Designing a minibinder for a zinc ribbon domain-containing protein

How can a small protein grip a surface that mixes bulky, oily side chains with exposed backbone and charge? The site on this zinc ribbon domain-containing protein posed that problem, with tryptophans, methionines, glycines and polar residues spread over helices and loops. The binding effects described here were predictions, made by evaluating computed structures, and nothing was measured.

The target sequence was: MAEGRCYVCNQIFTAKDRDAVIDKIVEHMMAPAPEGHHGWLWGDAMQTKNTFEKCPVCGAALGHLYAKCPNCGADLIEQYARKTASAYIH

The starting design, an 86-residue minibinder, was: PVHIDLKNVHFRMIDEFYVSTTDEDEIKAEVARRLGLSSGAEMDTEPLGRNRFFIFIRDDNGRLYVVNVERDFISGRSKLWIFLVQ

Computed backbone of the complex, before any changes:
């Protein structure tokens, strides 16, 4: 069993391995308030001028802050949540 | 009320600056001044946490903005990012 914490609210998640913990944290963070942190994720992503210069899924160049990649449809806020959650729990 | 669908949106940042206040009403007034908003414009606030909130804005021309605000109660300053909704 692996354990991880949401860095926004400190709720603890357990799952069979690290990747499954990250999946649970991302799913939790993507939910709307008060159960999740979707608005908070947007605000945090907005503090970085070029949160993604290229789509992390398809590599398309991004000129604006998009909810979804205009080339492949990937949810870029979910990708941000995954990046930051992964970095926080190692 | 101002509604912006955060699941199907993209933003162009149009301004980024500090203000020497943490008071929500003073922050809103400065935003209104910078955007040239009239009395007919609408502003709604969405809290994001203790130090953070959004201001959702519709101006008289129907343009939509999101302002990301982060307040620093120790310094008494706040950082603002203004985005135009595309």
């Amino acid at each position: 069993m692996a354990e991880g914490r949401c860095y926004v609210c400190n709720q603890i998640f357990t799952a069979k391995d690290r990747d499954a913990v990250i999946d649970k944290i991302v799913e939790h963070m993507m939910a709307p308030a008060p159960e999740g942190h979707h608005g908070w994720l947007w605000g945090d992503a907005m503090q970085t001028k070029n949160t993604f210069e290229k789509c992390p899924v398809c590599g398309a160049a991004l000129g604006h802050l998009y909810a979804k990649c205009p080339n492949c449809g990937a949810d870029l806020i979910e990708q941000y949540a995954r990046k930051t959650a992964s970095a926080y729990i190692h | 009320p101002v509604h912006i669908d955060l699941k199907n949106v993209h933003f162009r940042m149009i301004d980024e600056f500090y203000v020497s206040t943490t008071d929500e009403d003073e922050i809103k007034a400065e935003v209104a001044r910078r955007l040239g908003l009239s009395s007919g414009a609408e502003m709604d606030t969405e809290p994001l946490g203790r130090n953070r909130f959004f201001i959702f804005i519709r101006d008289d021309n129907g343009r939509l903005y999101v302002v990301n605000v982060e307040r620093d109660f120790i310094s008494g300053r706040s950082k603002l990012w203004i985005f135009l909704v595309q």

In the starting model, the binder laid its strands across a target helix, with its Phe11 and Phe54 against target Trp42 and Met46. Each round made replacements in the running best, initially this design.

In round one, the binder bearing Val9Ser/Trp81Asp was predicted to stick far worse than the running best. Binder Val9 had rested against target Trp42, and binder Trp81 against target Gln47. The variant could not be placed reliably. Losing nonpolar surface may have hurt, but neither replacement could be singled out.

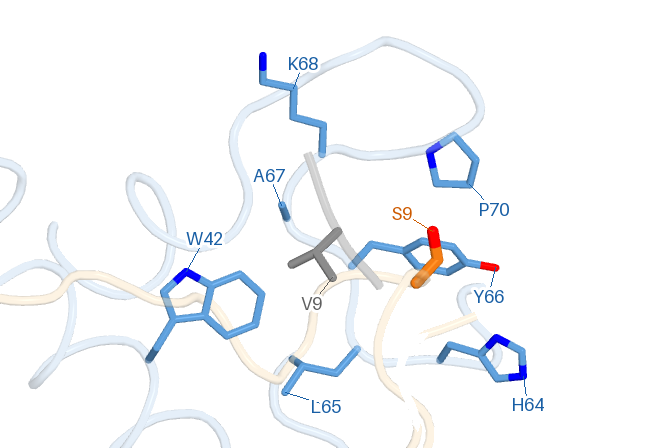
Val9Ser is laid onto the earlier pose near target Trp42 and Ala67, with the old side chain gray, the new one orange and target residues blue. Each close-up shows one of several predicted models, with close polar atoms joined by dashes; the text goes by what most predictions agree on, which may be fewer bonds.

In round two, Phe11Tyr/Glu16Arg seemed strongly unfavorable to predicted binding. The tyrosine kept the old packing partners and hydrogen-bonded to the backbone of target Ala67, but binder Val9 lost its own bond there. The charge reversal also removed a salt bridge to target Lys49. Either disturbance could have been responsible.

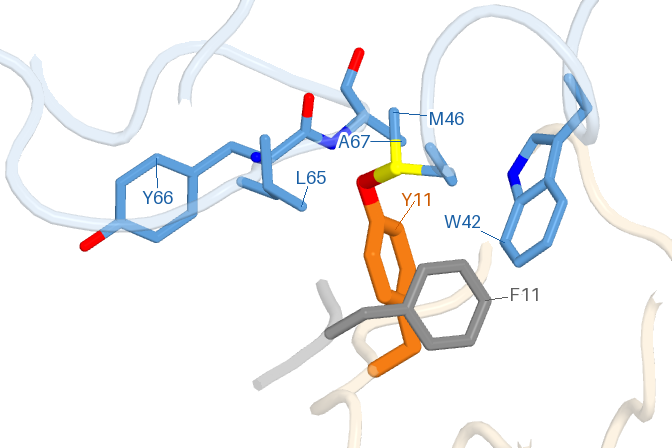
Phe11Tyr is shown with target Trp42, Met46, Leu65 and Ala67.

The computed affinity of Leu48Tyr, in round three, came out far behind the running best. Binder Leu48 had lain against target Gly39 and Trp40, and the variant had no dependable pose. Glycine lets a partner approach a helix closely, so there was perhaps too little room for tyrosine.

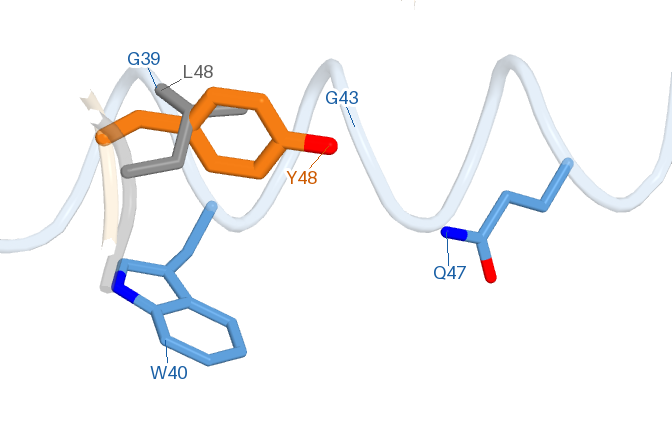
Leu48Tyr is shown with target Gly39, Trp40 and Gly43.

In round four, the binder bearing Arg52Glu was expected to hold the target far less well. Binder Arg52 had leaned on target Trp40 and formed a salt bridge with target Asp44. No convincing arrangement emerged, but putting one carboxylate near another plausibly turned attraction into repulsion.

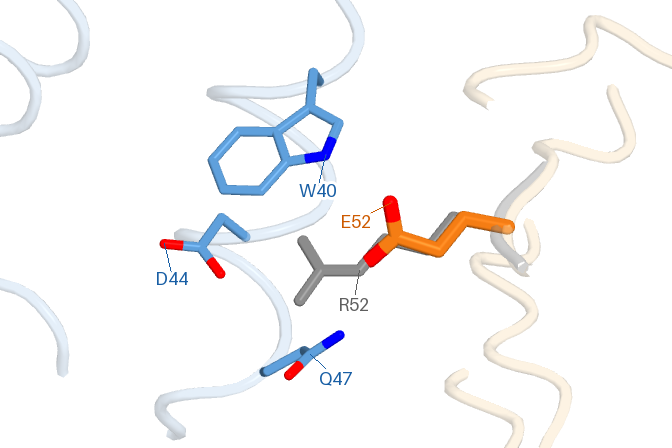
Arg52Glu is laid onto the earlier pose beside target Trp40 and Asp44.

In round five, His10Asp appeared favorable to predicted binding. Like the histidine, the aspartate in this binder loop touched target His64 and Tyr66, but it added a hydrogen bond to His64. A short carboxylate is a good acceptor for histidine, which may explain the gain. Binder Arg12 also settled against that histidine, and this variant became the running best.

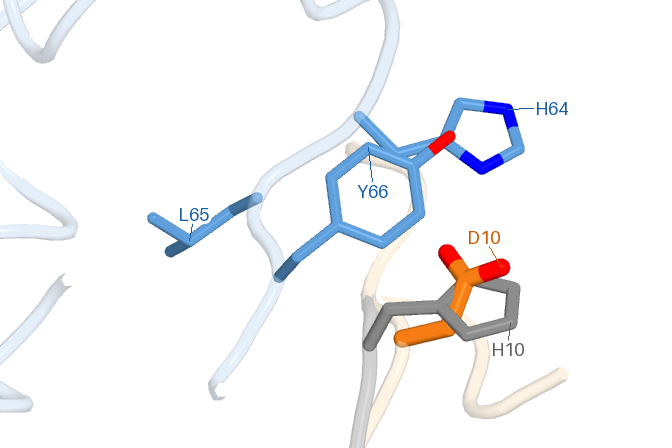
His10Asp is shown with target His64, Leu65 and Tyr66.

The modelled affinity of Arg52Asn, in round six, fell far behind, and its placement was uncertain. Asparagine is neutral, so repulsion alone could not explain both results at this position. More likely, the binder needed arginine's reach and charge at target Trp40 and Asp44.

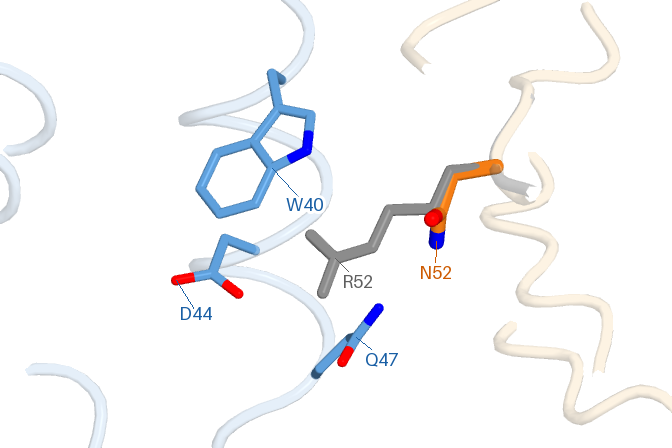
Arg52Asn is laid onto the earlier pose beside target Trp40 and Asp44.

In round seven, the binder bearing Val9Ala/Phe11Ile was predicted to stick far worse. Both positions kept their partners and backbone hydrogen bonds, although binder Phe83 lost touch with target Leu65. Those contacts hardly explained so large a drop. Possibly branched isoleucine fitted target Trp42 and Met46 less well than a flat ring.

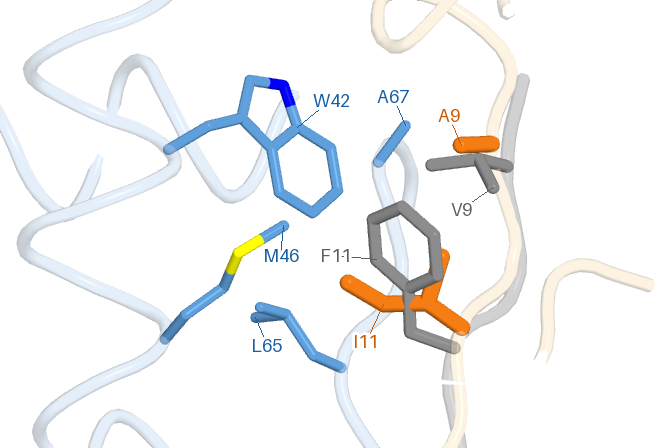
Val9Ala/Phe11Ile is shown with target Trp42, Met46, Leu65 and Ala67.

In round eight, Lys7Arg/Trp81Gln seemed to help computed binding. Binder Lys7 had only grazed target Ala67 and Lys68, whereas arginine lay against target His38 and hydrogen-bonded to the backbone of target Met30. On the binder's fifth strand, glutamine traded tryptophan's packing against target Gln47 for a bond to the backbone of target Met46. Both new side chains can donate to backbone carbonyls, and either could have supplied the gain. The pair joined His10Asp in the running best.

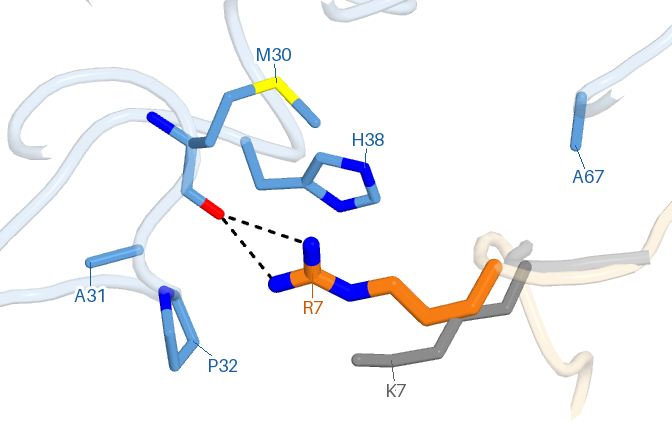
Lys7Arg is shown with target Met30, Pro32 and His38.

The predicted affinity of Arg12Leu, in round nine, came out about even, and the replacement was not kept. Arginine on the binder's first strand had packed against target His64, which leucine only brushed. That packing apparently contributed little.

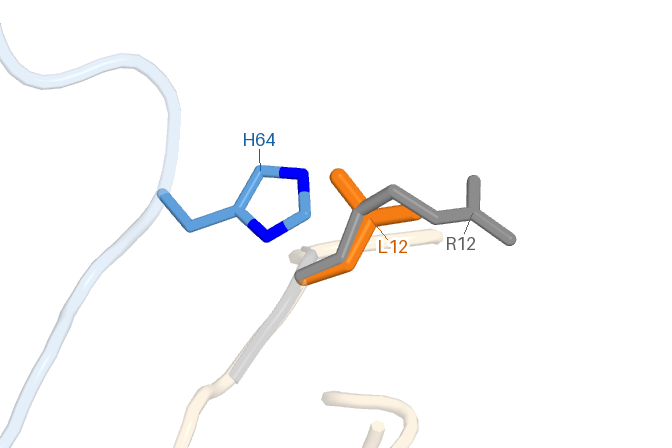
Arg12Leu is shown with target His64.

In round ten, the binder bearing Phe11Leu/Arg52Lys was modelled as sticking worse than the running best. Leucine kept contact with target Trp42 but lost Met46. Lysine, though still positive, made no salt bridge to target Asp44 and scarcely reached Trp40. Both conservative replacements thus gave up contacts, and their costs could not be separated.

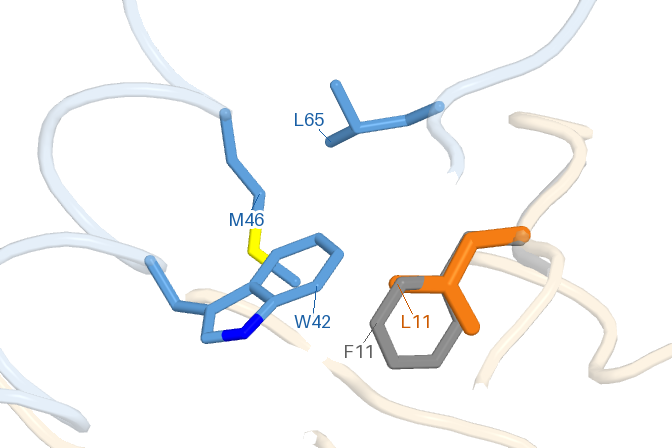
Phe11Leu is shown with target Trp42, Met46 and Leu65.

In round eleven, Asn8Ile/Asp10Glu looked very unfavorable to predicted binding. Binder position 8 stayed at the margin, and glutamate preserved the hydrogen bond to target His64, so the local contacts explained little. Elsewhere, binder Arg7 left target His38 and binder Gln86 left target His64, suggesting a wider shift.

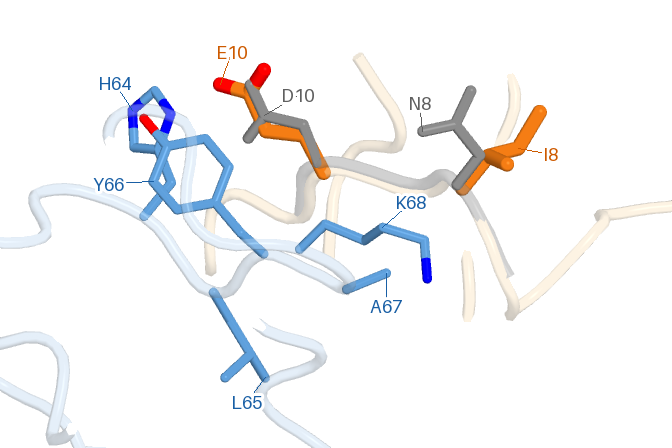
Asn8Ile/Asp10Glu is shown with target His64, Tyr66 and Ala67.

The computed affinity of Arg12Leu/Met13Phe, in round twelve, was roughly level with the running best, which stayed in place. Leucine maintained contact with target His64, and phenylalanine met target Lys49 where methionine had lacked a steady partner. Binder Glu70, meanwhile, left target Gln47. The added packing brought no evident net benefit.

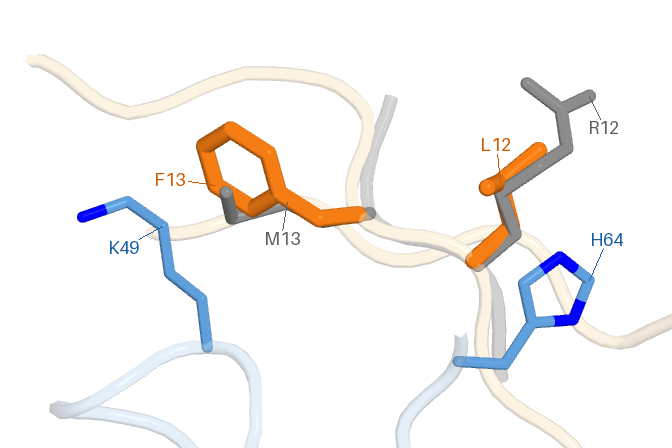
Arg12Leu/Met13Phe is shown with target Lys49 and His64.

In round thirteen, the binder bearing Glu70Ser/Gln81Asp was expected to stick far worse. Serine hydrogen-bonded to target Gln47 in place of glutamate's packing, but aspartate lost the bond to the backbone of target Met46. A carboxylate cannot donate as glutamine does, which may have mattered, although binder Leu6, Arg7 and Val9 lost contacts too.

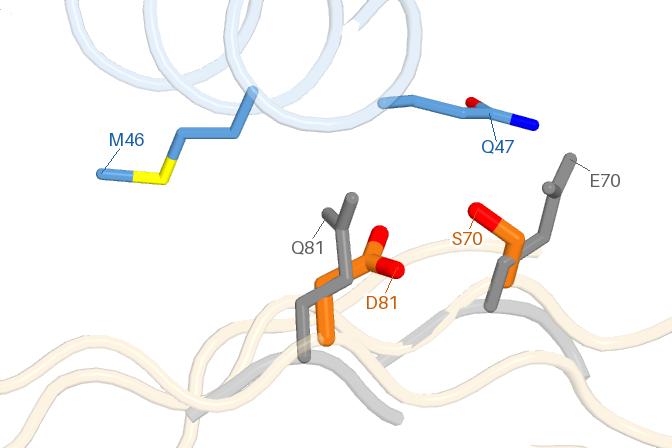
Glu70Ser/Gln81Asp is shown with target Met46 and Gln47.

In round fourteen, Leu48Ser/Phe83Tyr appeared highly damaging to modelled binding, and no trustworthy pose was found. Serine would offer little of leucine's cover for target Gly39 and Trp40, while tyrosine added a hydroxyl to a ring that had touched target Met46. Either might have spoiled a nonpolar contact.

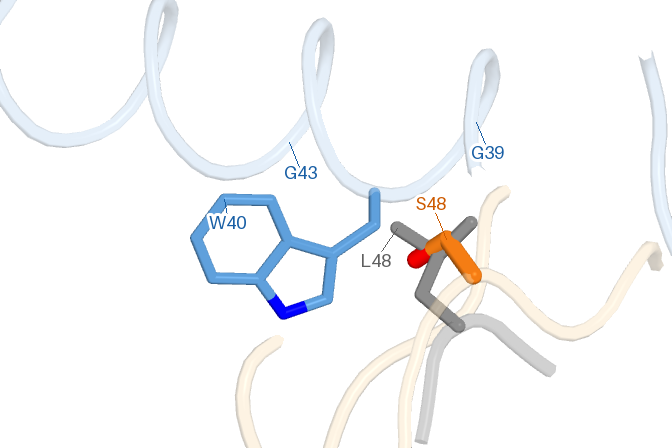
Leu48Ser is shown with target Gly39, Trp40 and Gly43.

The predicted affinity of Val9Ala alone, in round fifteen, came out about even, and valine was retained. Alanine still touched target Trp42 and kept the backbone bond to target Ala67. This pointed toward Phe11Ile as the trouble in round seven, though the running best had changed since then.

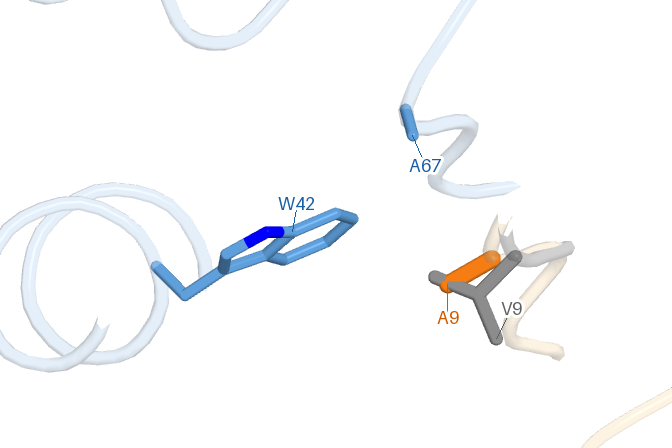
Val9Ala is shown with target Trp42 and Ala67.

In round sixteen, the binder bearing Leu48Phe was computed to hold on less well. The new residue engaged target Trp40 and Gly43 but left Gly39, and binder Leu6 and Arg7 lost their hydrogen bonds to the target. As with tyrosine, a ring may have been too bulky here.

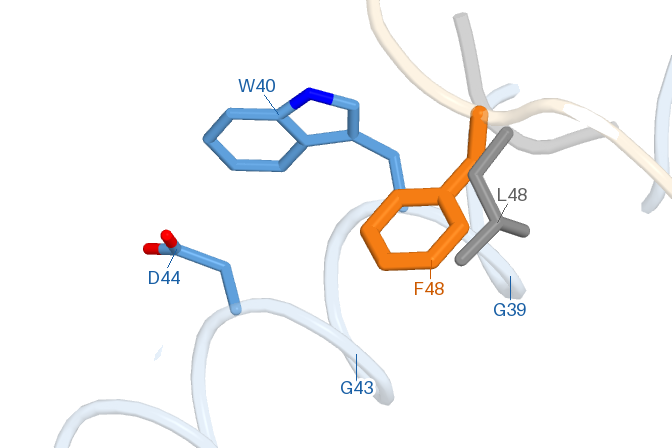
Leu48Phe is shown with target Gly39, Trp40 and Gly43.

In round seventeen, Arg7Asp/Val9Ala seemed unfavorable to predicted binding. Aspartate made hydrogen bonds to target His38, Trp42 and Lys68 but gave up the one to Met30, while alanine lost contact with target Trp42. Since Val9Ala alone had been tolerated, the cost probably came from Arg7Asp or from the combination.

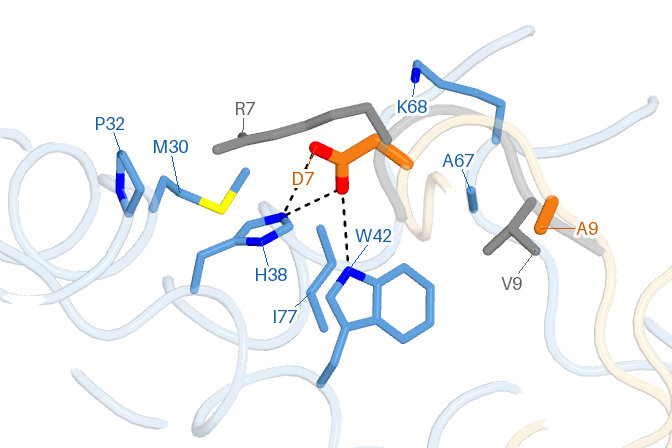
Arg7Asp/Val9Ala is shown with target Met30, His38, Trp42 and Lys68.

The modelled affinity of Asp10Pro/Asn68Gln, in round eighteen, trailed far behind. Proline lost aspartate's contacts with target His64 and Tyr66. Glutamine, on the binder's fourth strand, kept the bond to the backbone of target Gly43 but moved from Met46 to Gln47. Proline may have distorted the binder loop, whose other contacts also suffered, but its effect was not isolated.

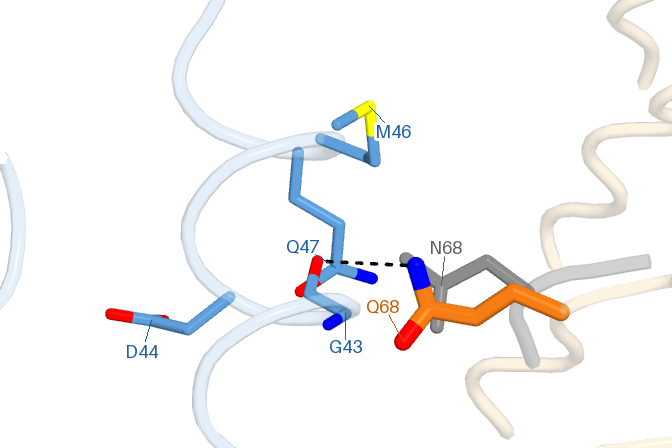
Asn68Gln is shown with target Gly43, Met46 and Gln47.

In round nineteen, the binder bearing Leu48Val/Gln81Val was predicted to stick far worse, and it could not be positioned with confidence. At binder position 48, valine was perhaps too short for target Gly39 and Trp40. At position 81, it had no side-chain donor for the backbone of target Met46.

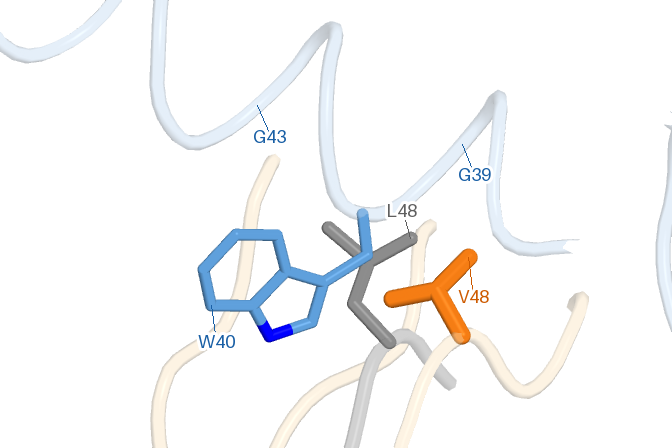
Leu48Val is shown with target Gly39, Trp40 and Gly43.

The best design overall was therefore the one from round eight, carrying Lys7Arg/His10Asp/Trp81Gln. It was predicted to bind far better than the start, and its interface was modelled with confidence.

Its sequence was: PVHIDLRNVDFRMIDEFYVSTTDEDEIKAEVARRLGLSSGAEMDTEPLGRNRFFIFIRDDNGRLYVVNVERDFISGRSKLQIFLVQ

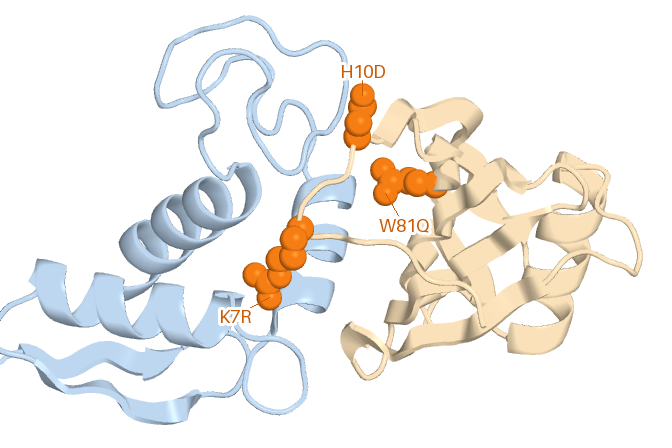
The final complex is shown with the target pale blue, the binder pale orange and the Lys7Arg/His10Asp/Trp81Gln side chains as orange spheres.

What, then, did this target want? The predictions favored a nonpolar center, with binder Phe11 against target Trp42 and Met46, accompanied by binder Phe54, which was never varied. They preferred a medium-sized leucine at binder position 48, over target Gly39 and Trp40, and arginine at position 52, paired with target Asp44.

Around that center they favored well-placed hydrogen bonds: aspartate at binder position 10 for target His64 and, as a pair, arginine at 7 and glutamine at 81 for the target backbone. Binder position 9 tolerated alanine, and positions 12 and 13 accepted hydrophobic replacements without gain. The predictions argued against rings at binder position 48 and acidic or short side chains at 52. Less directly, through paired replacements, they also discouraged shrinking position 48, putting aspartate at 81 or exchanging the phenylalanine at 11.